Target, a PilZ domain-containing protein from unclassified Acidobacteriota: MPEPNRRSSERRRVPRIKVDFPVTVNWGRKQYKWRAEEFSEYGILLVAPQKELVGQEISIQLTLEPPDTPLALQGMVVYSIAAGLGVRFKNVSPQQQAILTHYVQERGIGIAKPSSTKGKQPSA

Starting binder, a 124-residue nanobody: QVQLQESGGGLVQAGDSLRLSCAASGRTIDELNMGWFRQAPGKEREFVAGIMSGSDSTHYADFVKGRFTISRDNVKNTVYLQMNSLKPEDTAVYYCAADEFKLFGEGEDFFDYWGQGTQVTVSS

Here is the predicted structure of the unmutated complex.
Amino acid sequence: MPEPNRRSSERRRVPRIKVDFPVTVNWGRKQYKWRAEEFSEYGILLVAPQKELVGQEISIQLTLEPPDTPLALQGMVVYSIAAGLGVRFKNVSPQQQAILTHYVQERGIGIAKPSSTKGKQPSA
Amino acid sequence: QVQLQESGGGLVQAGDSLRLSCAASGRTIDELNMGWFRQAPGKEREFVAGIMSGSDSTHYADFVKGRFTISRDNVKNTVYLQMNSLKPEDTAVYYCAADEFKLFGEGEDFFDYWGQGTQVTVSS
């Protein structure tokens, strides 16, 4: 049975973070400059109006910081919602996977900048 | 901070219909990805249907085959699962789940908030 009404970090097995950084997307001969709103090691939510891209492969150029880490990723656009396009990454190399995992873990738990803590943990 | 309560389960005959309801409190369901999962005795919990935040975009497991429909009523802050043409293999505890991120996934580990479940039993 699942534990009801759980919001603890131990219930989140697929970490996702809120972000706001630029992304360059290429599809065929077209190039788009959009922003990411959510990010994970498996995919990204792009603030983009182009619903016709659902079902299409795109290439994605972005730079994670800090430190500046450029990534060139392939993805499949899997859905469109009011907030934008959901993209699942494809063919992620082991090196790229490690970068994605580390970035998401660092930002999701605030290890790099814990000074904004609420002065308590949820269970304390 | 999100609480979910399922209702509408019961004992029915094969071929019957049922509508499950999931009342949410704490947050508006338009801000959340909402989903239904089920767990039959001796089986793993599996995704049934999902409806994405701020949209009419829905996703269904292959076994649904057009028999079930997920919907929401933002005024009542309630998500529904209309189940038609029920079969004995649909017998399970059905769970409502919610996720505050817009990036969507069908696995149970994408959802942070869960109801207590409602039993659906379909006799032949």

The site comprises target strand residues Arg16–Lys18, Glu37–Leu45 and Tyr79–Ile81, with their intervening and neighboring loops. The binder's CDR3 spans these segments, while CDR2 lies against target Tyr79 and Ile81. Numbering is sequential along each chain. All structures and binding effects here come from prediction, not laboratory testing. Each mutant is made from, and compared with, the best design so far, called the template.

## Mutant 1

L103F replaces a CDR3 leucine nestled among target Arg16, Glu38, Phe39 and Gly43–Leu45, with backbone hydrogen bonds to Arg16 and Glu38. With this edit, predicted affinity falls. The mutant cannot be placed reliably, perhaps because the pocket fits leucine's shape better than a rigid ring.

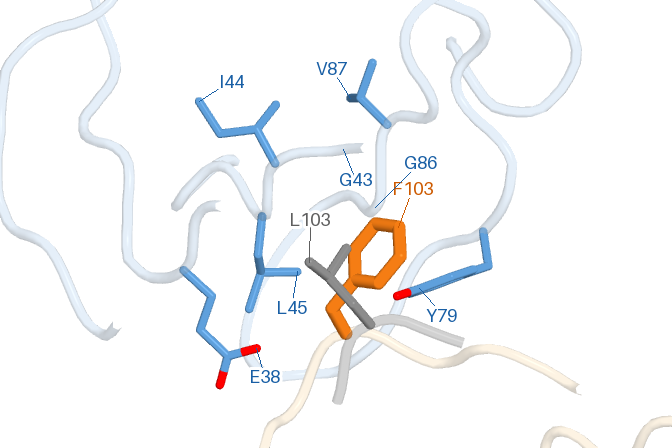
L103F near target Glu38, Ile44 and Leu45, with the old side chain gray, the new orange and target residues blue. In every panel, a dashed line is a polar contact in that particular model; the text goes by what most predictions agree on, which may be fewer bonds.

## Mutant 2

M52N and F104T accompany L103F. Binder Met52 touches target Tyr79 and Ile81, while binder Phe104 rests against Tyr79 and forms a backbone hydrogen bond with it. The mutant is predicted to bind far more loosely. Its position is uncertain; losing nonpolar cover over Tyr79 may compound the cost of L103F.

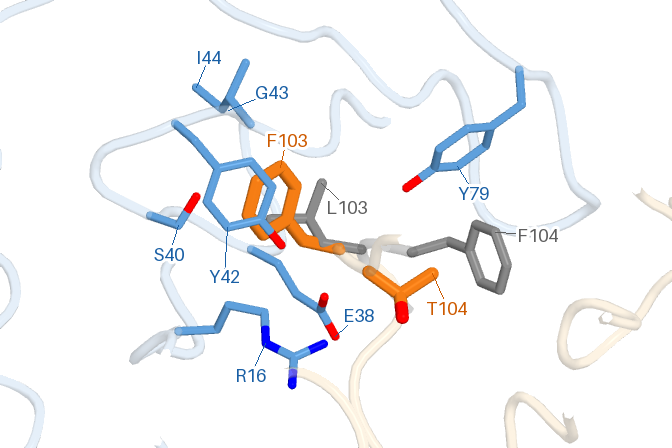
L103F and F104T laid onto the template's pose, near target Arg16, Glu38 and Tyr79.

## Mutant 3

F110D replaces a CDR3 ring that lies against target Val14, Arg16 and Tyr42 and whose residue makes a backbone hydrogen bond with Arg16. Computed affinity goes down. No dependable complex emerges. Aspartate could complement the arginine's charge, but probably cannot replace the ring's broad nonpolar surface.

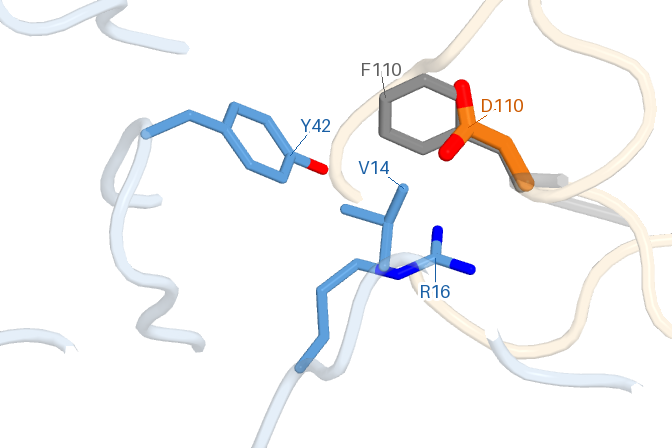
F110D laid onto the template's pose, beside target Val14, Arg16 and Tyr42.

## Mutant 4

D99E, E100W and F101Y alter consecutive CDR3 residues. Asp99 forms a salt bridge with target Arg16, Glu100 grazes target Lys18, and Phe101 covers target Arg16–Lys18 and Glu38. Relative to the template, the edits sharply lower predicted affinity. The binding mode is unresolved. All three side chains grow, which may crowd the loop, but none can be singled out.

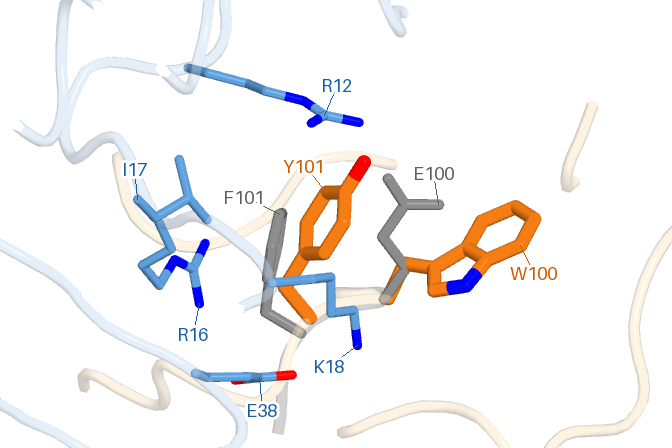
F101Y and E100W laid onto the template's pose, near target Arg16, Lys18 and Glu38.

## Mutant 5

S55E changes a CDR2 serine touching target Ile81. This variant is a weaker binder in the model. It has no trustworthy placement, and a long, charged side chain plausibly suits this nonpolar neighbor less well than a small one.

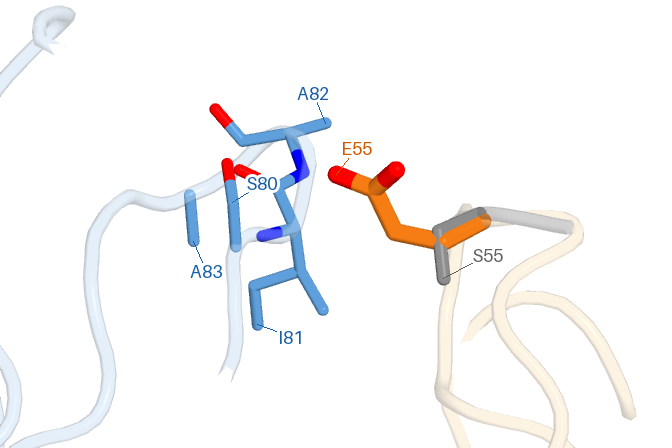
S55E laid onto the template's pose, near target Ser80, Ile81 and Ala83.

## Mutant 6

D112L replaces a CDR3 aspartate with no persistent target contact. When leucine is introduced, predicted affinity rises, and this mutant becomes the template. The pose shifts and binder Leu112 meets target Arg13. Arginine's hydrocarbon stem can support nonpolar contact, which may help in this particular pose.

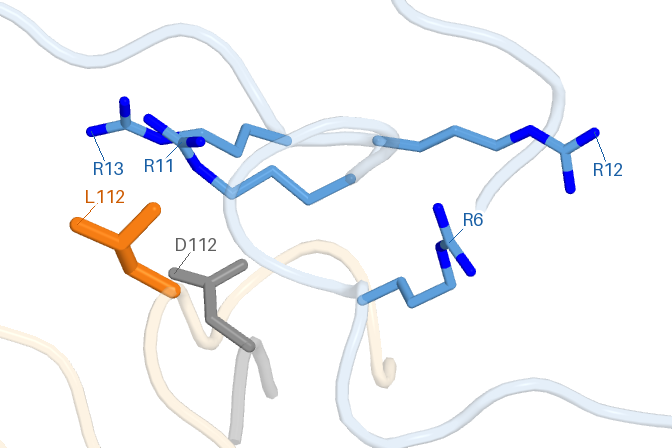
D112L near target Arg11, Arg12 and Arg13.

## Mutant 7

S53T, L103V and F110M affect a CDR2 serine brushing target Ile81, the leucine in the pocket by target Phe39, and the ring against target Val14 and Arg16. The mutant is expected to bind much more loosely. No clear pose is found. Valine may underfill the pocket and methionine lacks a flat face, although their effects are not separated.

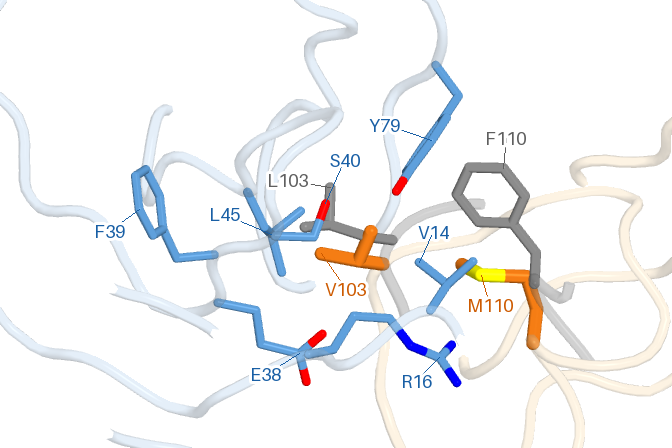
L103V and F110M near target Val14, Arg16, Phe39 and Leu45.

## Mutant 8

M52V, D99Y and L112D alter the binder's contact with target Tyr79 and Ile81, its salt bridge with Arg16 and its contact with Arg13, respectively. Computed affinity drops steeply. The complex is poorly defined. Tyrosine cannot preserve the salt bridge, a plausible but unisolated contributor.

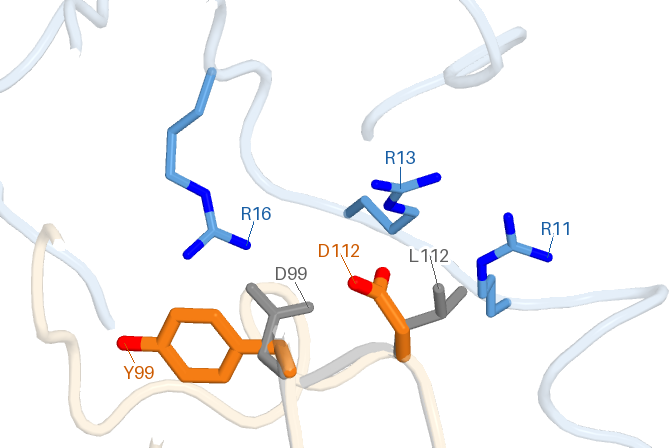
L112D and D99Y laid onto the template's pose, near target Arg11, Arg13 and Arg16.

## Mutant 9

S55A, E108S and L112I change binder residues that respectively touch target Ile81, lack a lasting contact and lean on target Arg13. Against the template, they lower predicted affinity. In a shifted pose, binder Ala55 still meets Ile81, Ser108 remains free and Ile112 only skims Arg13. That lighter contact, or the lost negative charge near a basic site, may matter.

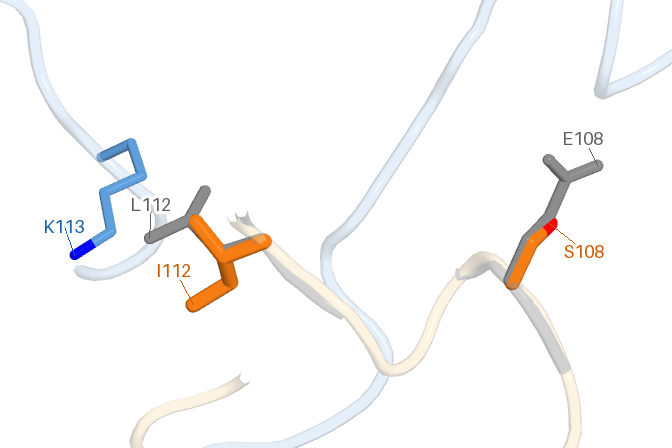
L112I and E108S, with the template laid onto the new pose and target Lys113 shown.

## Mutant 10

F101L, K102Q and L112H are combined. Binder Phe101 covers target Arg16–Lys18 and Glu38, and Leu112 touches target Arg13. Binder Lys102 pairs with target Glu37, makes backbone hydrogen bonds with Glu38 and Tyr79, and touches Leu45, Ile81 and Ala83, while lying near the like-charged Lys18. The variant is a far weaker binder by prediction. Its placement is unreliable, possibly because a ring and a salt bridge disappear together.

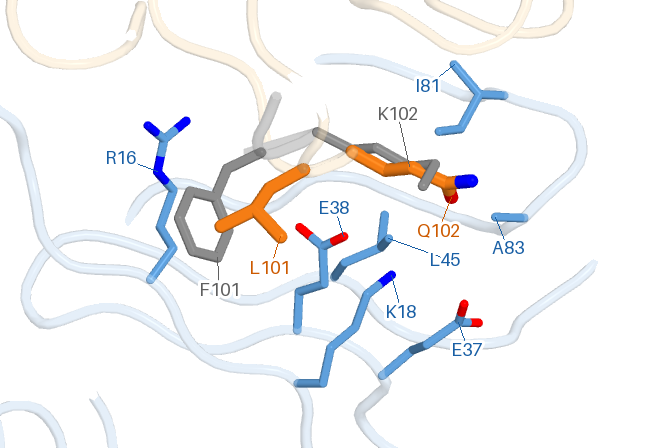
K102Q and F101L near target Arg16, Lys18, Glu37 and Glu38.

## Mutant 11

S55R replaces the CDR2 serine beside target Ile81. With arginine there, modelled affinity falls. The pose shifts, and binder Arg55 keeps the Ile81 contact but approaches target Lys51, which may repel it. Since glutamate also fares worse, side-chain size may matter as well as charge.

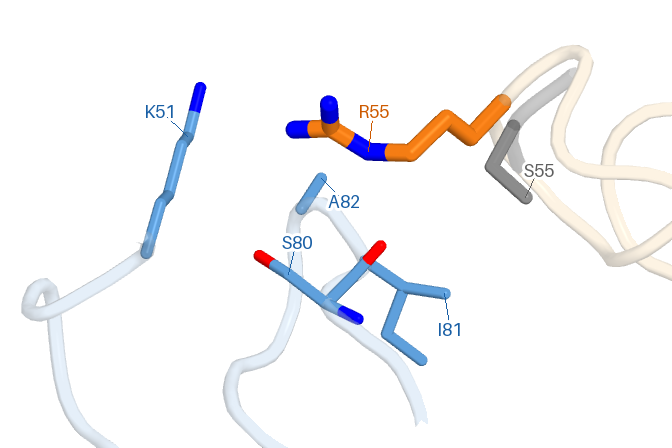
S55R near target Lys51 and Ile81.

## Mutant 12

F101Y and L112V modify the binder's ring over target Arg16–Lys18 and Glu38 and its leucine against target Arg13. The mutant is predicted to bind more loosely. In a shifted pose, binder Tyr101 hydrogen-bonds to the Arg16 backbone but loses Ile17, while Val112 retains Arg13. The new bond may not repay the lost packing, though either edit could be responsible.

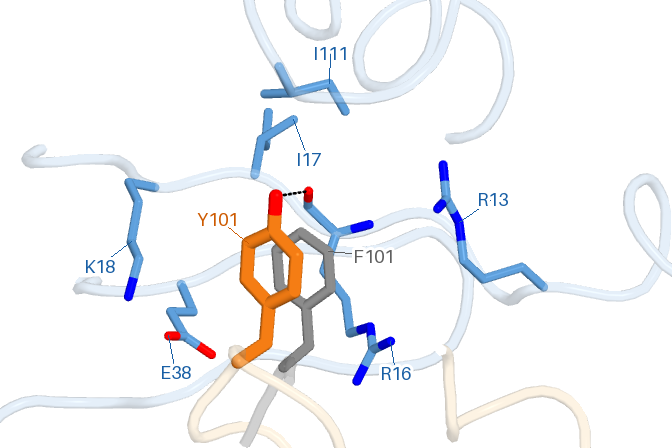
F101Y near target Arg16, Ile17, Lys18 and Glu38.

## Mutant 13

M52I and G105H replace the CDR2 methionine against target Tyr79 and Ile81 and a CDR3 glycine without stable contacts. Computed affinity goes up, and both edits enter the template. The pose shifts, with binder Ile52 keeping both partners. Target Arg88 now touches binder His105, forms a backbone hydrogen bond with Phe104 and pairs with Glu106. The enlarged interface may explain the gain, which cannot be assigned to one edit.

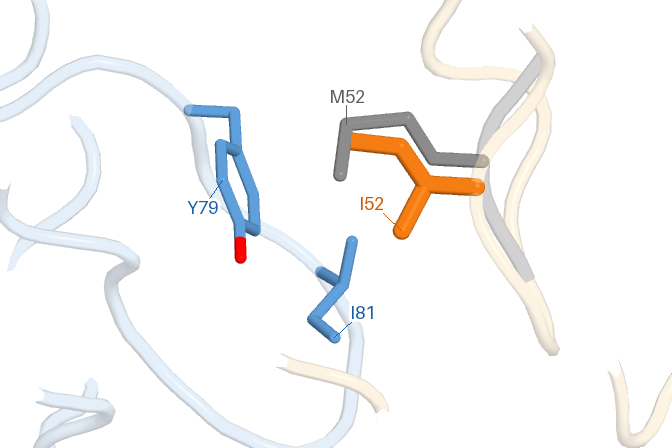
M52I beside target Tyr79 and Ile81.

## Mutant 14

S57V, E100R and D109E are made together. Binder Ser57 lightly contacts target Tyr79–Ile81, Glu100 has no regular partner, and Asp109 shares a backbone hydrogen bond with target Val14. The edits raise predicted affinity over the template and are carried forward. Binder Val57 settles against Ile81, Glu109 adds packing to its Val14 bond, and Arg100 stays free. Closer nonpolar contact probably outweighs the loss of the bond between binder Phe104 and target Arg88.

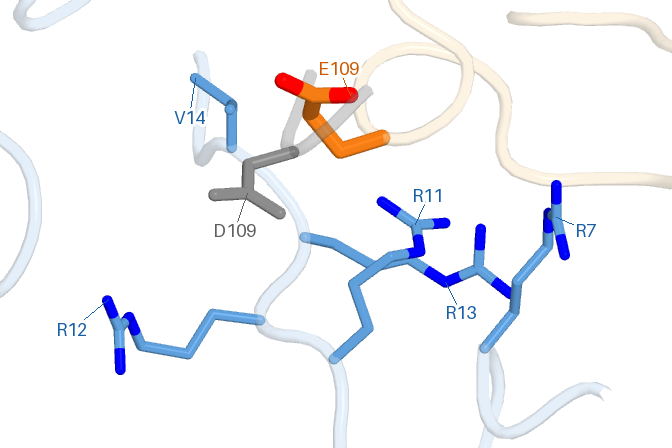
D109E near target Arg11, Arg13 and Val14.

## Mutant 15

N33T, E106S and L112D change an uninvolved CDR1 asparagine, the glutamate paired with target Arg88, and the leucine now only brushing target Arg13 and Arg16. This variant is a stronger binder in the model and becomes the template.

None of the new residues holds a target contact. Elsewhere, binder Val57 and His59 reach target Tyr79, and Phe101 gains Ile17, while Lys102 loses Glu37 and Leu45, and His105 loses Arg88. The benefit is probably indirect, and leucine at binder position 112 appears useful only in some contexts.

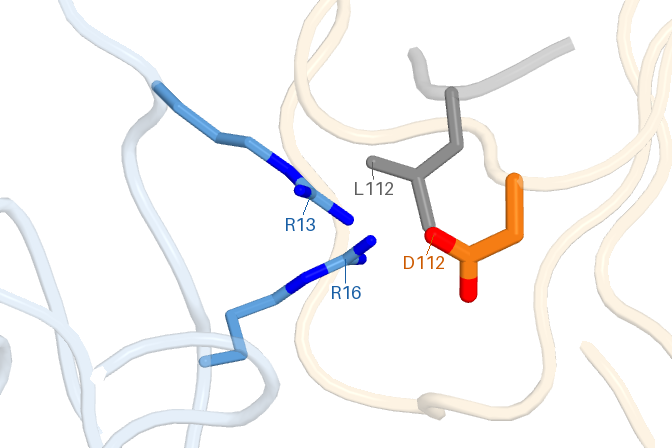
L112D near target Arg13 and Arg16.

## Mutant 16

V57N and R100E replace the binder's valine against target Tyr79 and Ile81 and its arginine glancing off target Lys18. With these edits, predicted affinity roughly holds, and the template is kept. Despite a pose shift, both positions retain their contacts. They may simply be tolerant, or the effects may cancel.

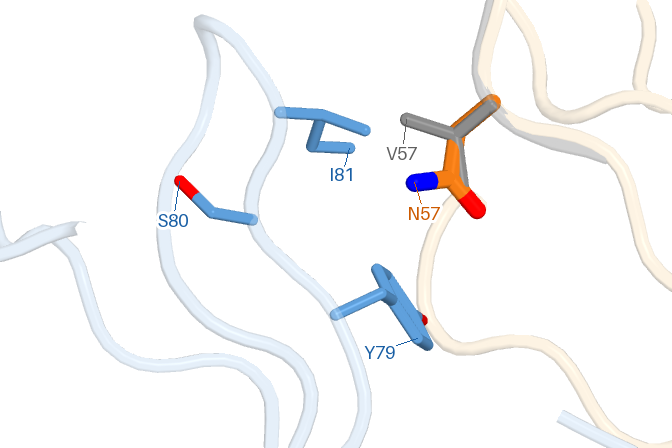
V57N near target Tyr79, Ser80 and Ile81, with the template laid onto the new pose.

## Mutant 17

I52F, R100F and F110R alter binder residues that respectively touch target Tyr79 and Ile81, graze Lys18, and lie against Val14, Arg16 and Tyr42. The mutant is predicted to bind far more loosely.

The pose shifts. Binder Phe52 keeps its partners and Phe100 grazes Lys18 and Glu38. Binder Arg110 makes backbone hydrogen bonds with Val14 and Arg16 but trades the ring's packing for contact with Arg13. Binder Val57, His59 and Phe104 lose their packing against Tyr79, and binder Arg45 and Lys102 approach target Arg13 and Lys18, respectively. Lost packing and charge repulsion plausibly both contribute.

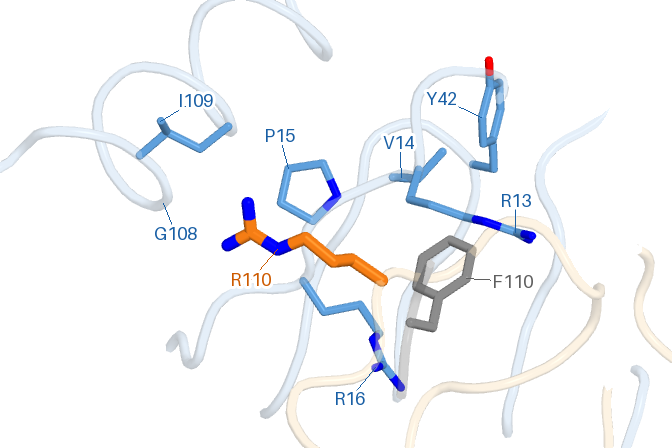
F110R near target Arg13, Val14, Arg16 and Tyr42.

## Final design and site preferences

The best design overall is mutant 15: QVQLQESGGGLVQAGDSLRLSCAASGRTIDELTMGWFRQAPGKEREFVAGIISGSDVTHYADFVKGRFTISRDNVKNTVYLQMNSLKPEDTAVYYCAADRFKLFHSGEEFFDYWGQGTQVTVSS

It carries N33T, M52I, S57V, E100R, G105H, E106S and D109E, with position 112 restored to aspartate. Its interface is confidently modelled, and its predicted binding is far better than the starting binder's.

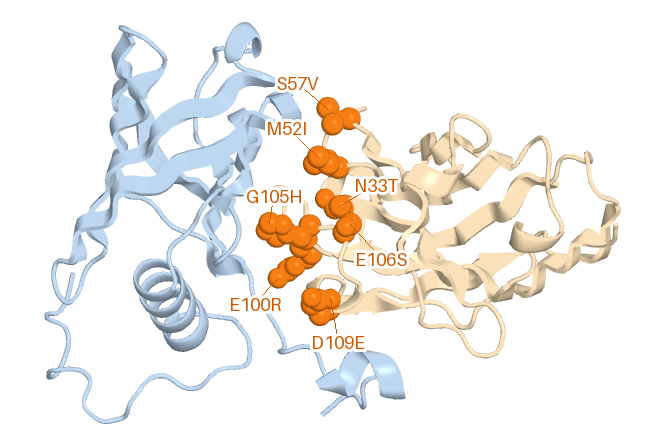
The final complex, with the target pale blue, the binder pale orange and side chains differing from the start as orange spheres.

The predictions favor a conserved CDR3 core. Binder Leu103 fills the pocket by target Phe39 and Gly43–Leu45, Phe101 covers Arg16–Lys18, and Phe110 lies against Val14, Arg16 and Tyr42. Backbone hydrogen bonds tie binder residues 102–104 to target Arg16, Glu38 and Tyr79. Acidic binder residues Asp99 and Glu108 pair with target Arg16 and Arg11, while His105 touches Arg16 and Tyr42 and hydrogen-bonds to Ser40.

Target Tyr79 and Ile81 appear to favor largely nonpolar cover from binder Ile52, Val57, His59 and Phe104, with a small residue at 55. Binder positions 57 and 100 seem more tolerant, and the preference at 112 depends on context. The predictions argue against resizing Leu103, replacing the rings at 101 and 110, putting long charged residues at 55, or bringing positive charge close to the target's arginines and lysines. Single edits support this advice at binder positions 55, 103 and 110; the rest leans largely on combined edits and modelled contacts.